# Nanobody edits against a pyrroline-5-carboxylate reductase domain protein

The surface this nanobody covers combines helices and loops, with tyrosines and histidines set among charged side chains. It belongs to a pyrroline-5-carboxylate reductase catalytic N-terminal domain-containing protein from Actinomycetes. All structures and binding effects described here are computed, and none has been measured.

Target sequence: MTTLGLIGSGHIGSQLARVAAASGYDVILSNSRGPESLHGLVHEIGERATAGTTQDAATADLVVVTIPLAAVPDLPADLLDGRVVIDTTNYYPQRDGDIAELDTEELTTSQFVQRHFAGAHVVKAFNHIYARDITADASPAGSPGRRALIVASDDAQAKARVAAFIDSIGFEPYDMGDLADSWRIQRDTPAYGPRLTTEQLTEKLAAAKRYRDM

Starting nanobody: QVQLQESGGGLVQPGGSLRLSCAASGFTLSDSRMSWVRQAPGEGREWVSDIARRTGYTFYADSVKGRFTIARDNVKNTLYLLMDSLKSDDTAVYYCARRAFDGMDDSEEAFDHWGQGTQVTVSS

Numbering runs sequentially along each chain, without an antibody scheme. Initially, the binder's CDR3 spans target H11, Y92, Y130 and Y192, CDR2 reaches target D188 and P194, and CDR1 meets target Y130. Each candidate modifies the working design, the best so far, and is compared with it.

## CDR2 and the aromatic contact of CDR3

What does A52M+F101Y do to the starting design?

Prediction: It ranks better and becomes the working design. In CDR2, alanine only grazes target Y130, whereas the longer methionine lies against target Y192. In CDR3, Y101 keeps phenylalanine's contacts with target Y92 and R95 but gives up Q94. Methionine suits an aromatic neighbour, though neither edit can be credited alone.

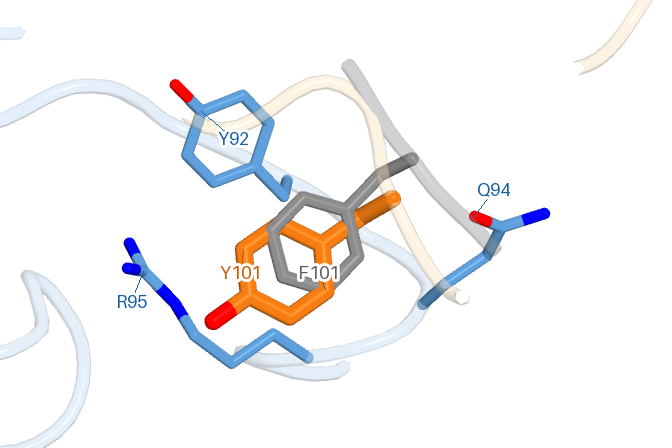
F101Y beside target Y92, Q94 and R95, with the old side chain gray, the new one orange and target residues blue. The close-ups each come from a single predicted structure, whose polar contacts are dashed; the text counts only contacts that most of the models share.

How does M52A+R53W fare?

Prediction: It brings a large predicted loss. Binder position 52 trades target Y192 for D188. Binder R53 forms a salt bridge with target D188, despite the nearby positive R187, while tryptophan finds no lasting partner. The pose also shifts, which makes the cause hard to isolate.

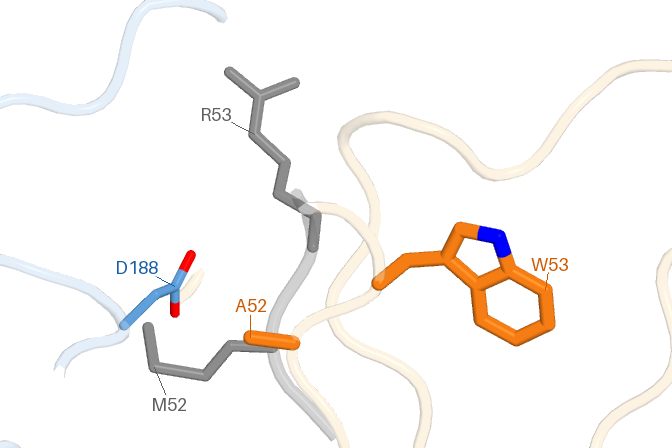
M52A+R53W near target D188, with the old binder overlaid on the new pose.

What about M52N+R53W?

Prediction: This candidate underperforms in silico. Asparagine hydrogen-bonds to target Y130 in place of methionine's contact with Y192, and binder W53 again stays unengaged. Binder R54 picks up a salt bridge to target D188, apparently without making up the difference.

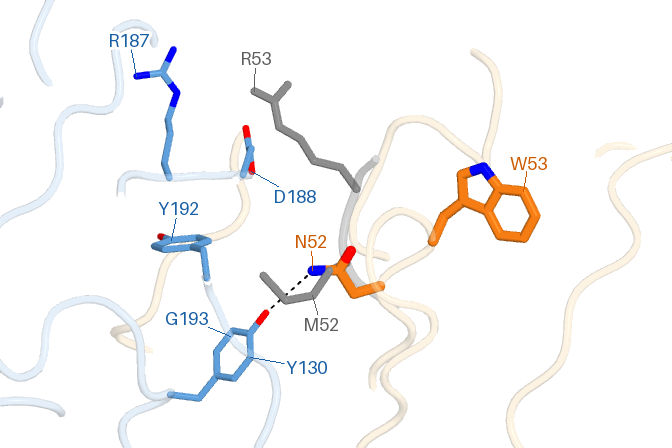
M52N+R53W among target Y130, R187, D188, Y192 and G193.

Where does R53W+Y101F+D102P rank?

Prediction: It ranks far worse. The salt bridge from binder R53 disappears, while F101 regains target Q94. In CDR3, proline keeps aspartate's backbone hydrogen bond to target Y192 and rests against Y92 and D188, but loses the backbone bond to Y92. Binder Y57 also lets go of target P190, P194 and K204. Any of these losses could contribute.

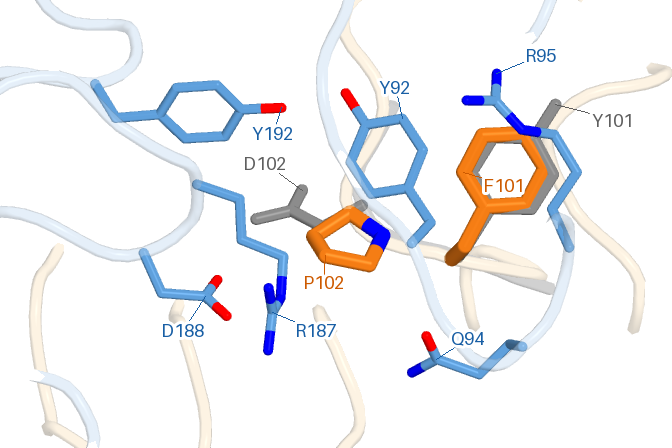
D102P and Y101F with target Y92, Q94, R95, D188 and Y192.

## CDR1 beside target Y130

What follows from R33A?

Prediction: The edit is expected to enhance affinity, and it joins the working design. Arginine leans on target Y130 and hydrogen-bonds to it, whereas alanine makes no persistent contact. Binder D50 also loses its bond to that tyrosine, while binder D105 gains a backbone hydrogen bond to target H11. The contacts do not readily explain the gain; removing a bulky charge may ease the fit.

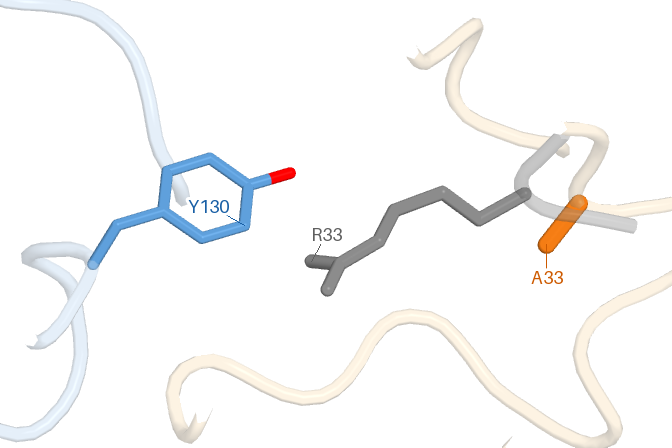
R33A next to target Y130.

## CDR3 and its CDR2 neighbours

How does R53W+A100V+D102G compare?

Prediction: It underperforms by a wide margin in silico. Tryptophan again forfeits the salt bridge to target D188, and valine, like alanine, only skims target Q94. Glycine removes a negative charge near target D188 but loses the backbone hydrogen bond to Y192. Every candidate carrying R53W ranks worse, which suggests that the arginine matters, although other edits always accompany it.

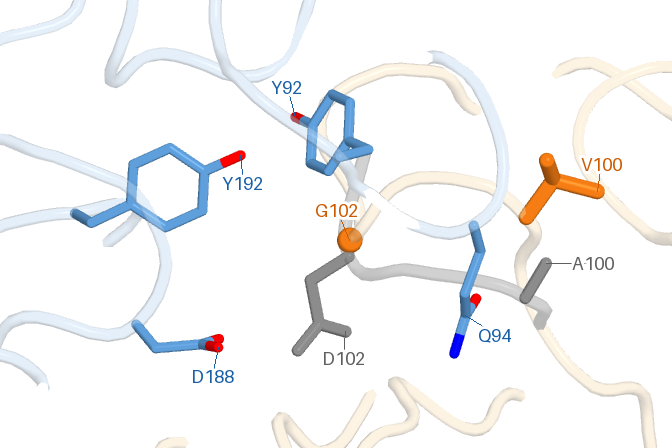
D102G and A100V near target Y92, Q94, D188 and Y192.

What is the effect of A100L alone?

Prediction: The ranking is essentially unchanged, and the working design keeps alanine. Both side chains merely brush target Q94, so the extra hydrophobic bulk seems to find nothing to fill.

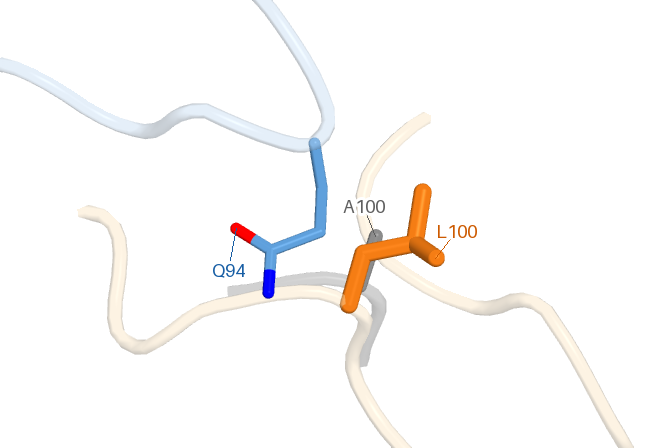
A100L beside target Q94.

What happens with D50I+D106P+S107N?

Prediction: The predicted loss is large. Beforehand, binder D106 holds target R132 through a salt bridge and a hydrogen bond to its backbone. Binder D50, in CDR2, lightly touches target Y130 and R132, and binder S107 grazes target H11. The edited nanobody cannot be placed reliably, so its contacts are unknown. Removing acidic groups near the target arginine is one plausible cause.

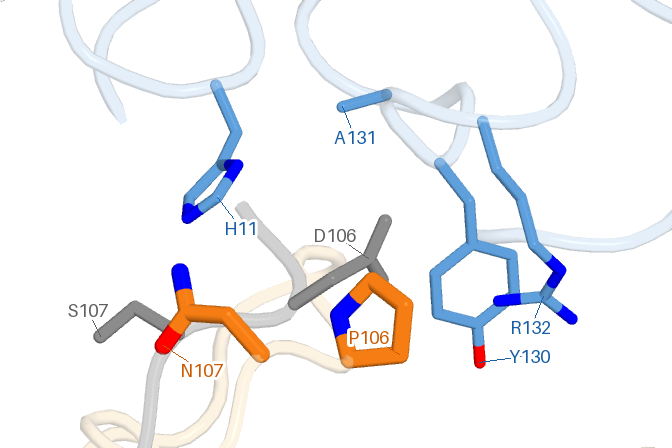
D106P and S107N with target H11, Y130, A131 and R132.

How does the design respond to D102L?

Prediction: The edit is expected to reduce affinity. Leucine preserves the backbone hydrogen bond to target Y192 and removes the like charge beside D188, so the local contacts do not explain the result. Elsewhere, binder R54 loses contact with target D188 and binder Y57 loses its bond to target P190, hinting at an indirect cost in CDR2.

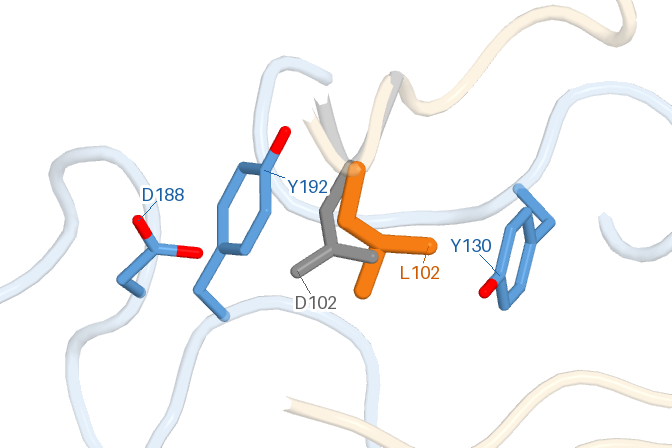
D102L near target Y130, D188 and Y192.

What does Y101F do by itself?

Prediction: It ranks about the same, and tyrosine stays. Either ring sits against target Y92 and R95, suggesting that the hydroxyl adds little in this setting.

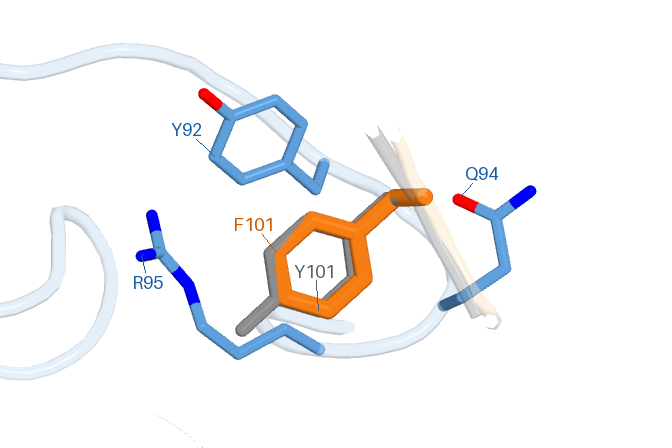
Y101F alongside target Y92, Q94 and R95.

## CDR3 between target H11, Y92 and Y130

Where does G103V+D105Q land?

Prediction: It ranks far worse. Valine, like glycine, makes only glancing contact around target Y92 and Y130. Binder D105 hydrogen-bonds to the backbone of target H11 and I12, whereas glutamine touches H11 without those bonds. Aspartate suits the exposed backbone NH groups at the start of a helix, so its removal may be costly, though valine could share the blame.

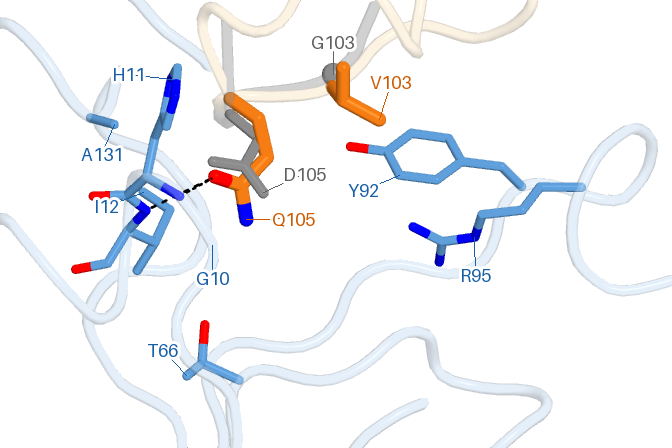
D105Q and G103V with target G10, H11, I12, Y92 and A131.

And D105S on its own?

Prediction: This edit is expected to reduce affinity sharply. Serine still touches target H11 and gains a backbone hydrogen bond to Y130, but the bonds to H11 and I12 vanish. Neither neutral replacement reproduces them, which points to a need for aspartate's charge and reach.

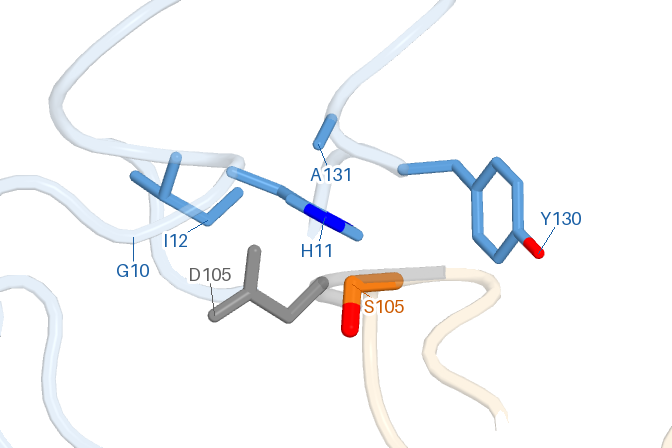
D105S among target G10, H11, I12, Y130 and A131.

What comes of M104I?

Prediction: It underperforms heavily in silico. Methionine nestles among target H128, I129, Y130, Y192 and G193, with its backbone hydrogen-bonded to that of A131. Isoleucine retains most of that packing but loses G193 and the backbone bond, and binder D105 disengages from target H11. Branching close to the backbone may displace this stretch of the loop.

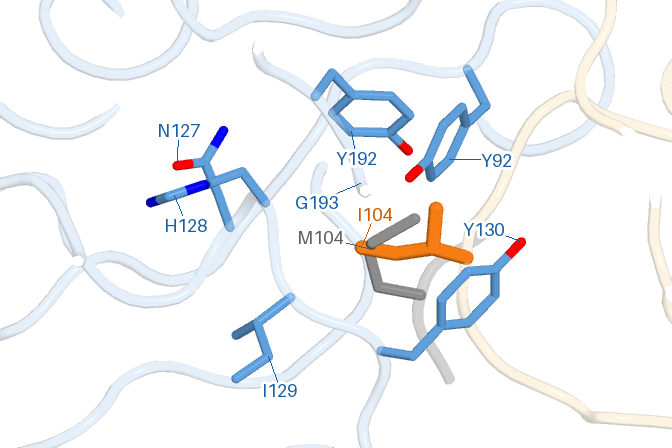
M104I with target H128, I129, Y130, Y192 and G193.

How does Y101F+D102G perform?

Prediction: The pair gives a predicted loss. The ring keeps its contacts with target Y92 and R95, but glycine drops the backbone hydrogen bond to target Y192. Since Y101F alone is neutral, D102G is the likelier cause. Leucine also ranks worse at this position while keeping that bond, so aspartate may help shape the loop.

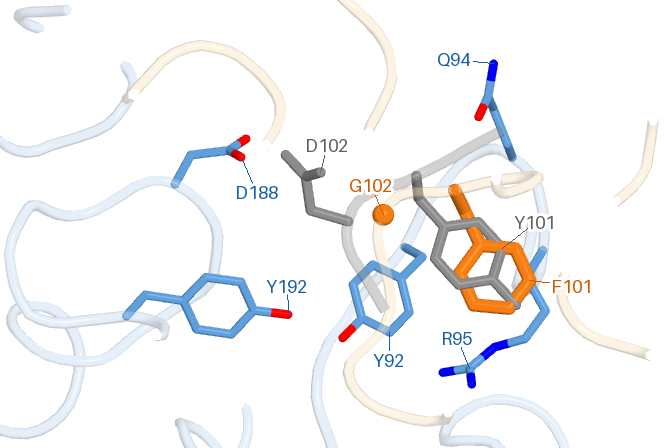
Y101F+D102G near target Y92, Q94, R95, D188 and Y192.

What does G103Y+S107G+E108D bring?

Prediction: It outperforms in silico, and all three edits enter the working design. Tyrosine rests against target Y92, which glycine only brushes. Binder position 107 still skims target H11, and position 108 remains without a stable partner. Meanwhile, binder Y101 exchanges target R95 for P93, binder M52 reaches target G193, and binder R54 forms a salt bridge with target D188. The added aromatic contact is a plausible contributor, but no candidate isolates it.

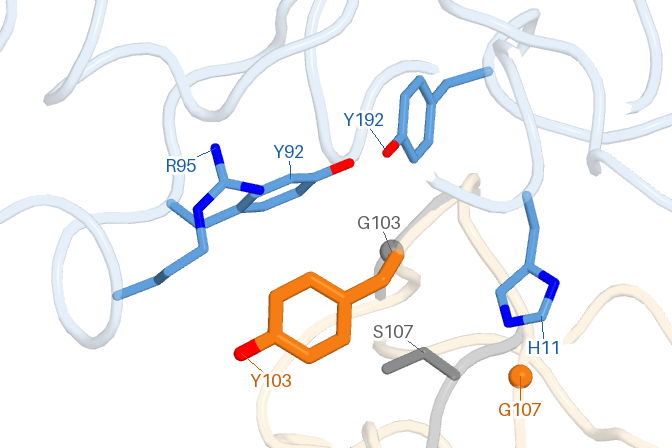
G103Y and S107G with target H11, Y92, R95 and Y192.

How does M52A+A100G+Y101F turn out?

Prediction: It ranks far worse and is set aside. In the working design, binder M52 covers target Y192 and G193, and binder A100 grazes target Q94. Binder Y101 meets target Y92, P93, Q94 and R187 and hydrogen-bonds to the Q94 backbone. No dependable placement emerges after editing, so lost packing, the missing hydroxyl and a looser loop are only possible explanations.

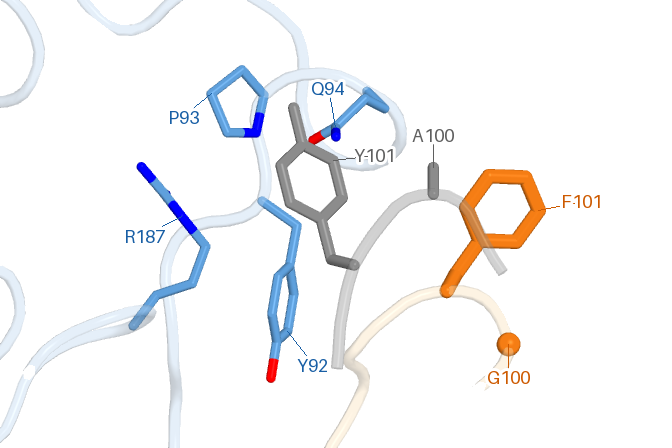
Y101F and A100G beside target Y92, P93, Q94 and R187.

## The whole interface

The best design overall carries R33A+A52M+F101Y+G103Y+S107G+E108D. It ranks far better than the start, and its interface is modelled with confidence.

Final nanobody: QVQLQESGGGLVQPGGSLRLSCAASGFTLSDSAMSWVRQAPGEGREWVSDIMRRTGYTFYADSVKGRFTIARDNVKNTLYLLMDSLKSDDTAVYYCARRAYDYMDDGDEAFDHWGQGTQVTVSS

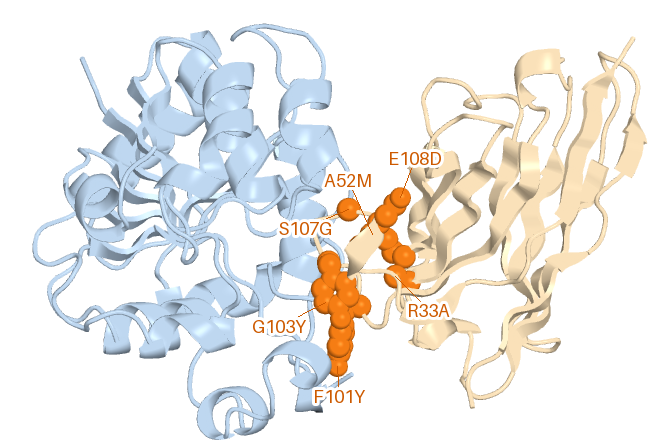
The final complex, with the target pale blue, the binder pale orange and side chains that differ from the start as orange spheres.

The predictions most clearly favor two CDR3 anchors: an unbranched, flexible methionine at binder position 104, among target H128, Y130 and Y192, and aspartate at 105, against the target helix beginning at H11. They also favor aspartate at 102, despite the nearby target D188, and a small alanine over arginine at 33.

Support from combined edits is less direct. It points to binder methionine at 52 against target Y192, arginine at 53 opposite target D188, aromatic rings at 101 and 103 around target Y92, and acids at 50 and 106 beside target R132.

Extra bulk at binder position 100 brings no predicted benefit. The computed results argue against isoleucine at 104, neutral replacements at 105, leucine or glycine at 102 and, less certainly, tryptophan at 53 or proline at 102 or 106.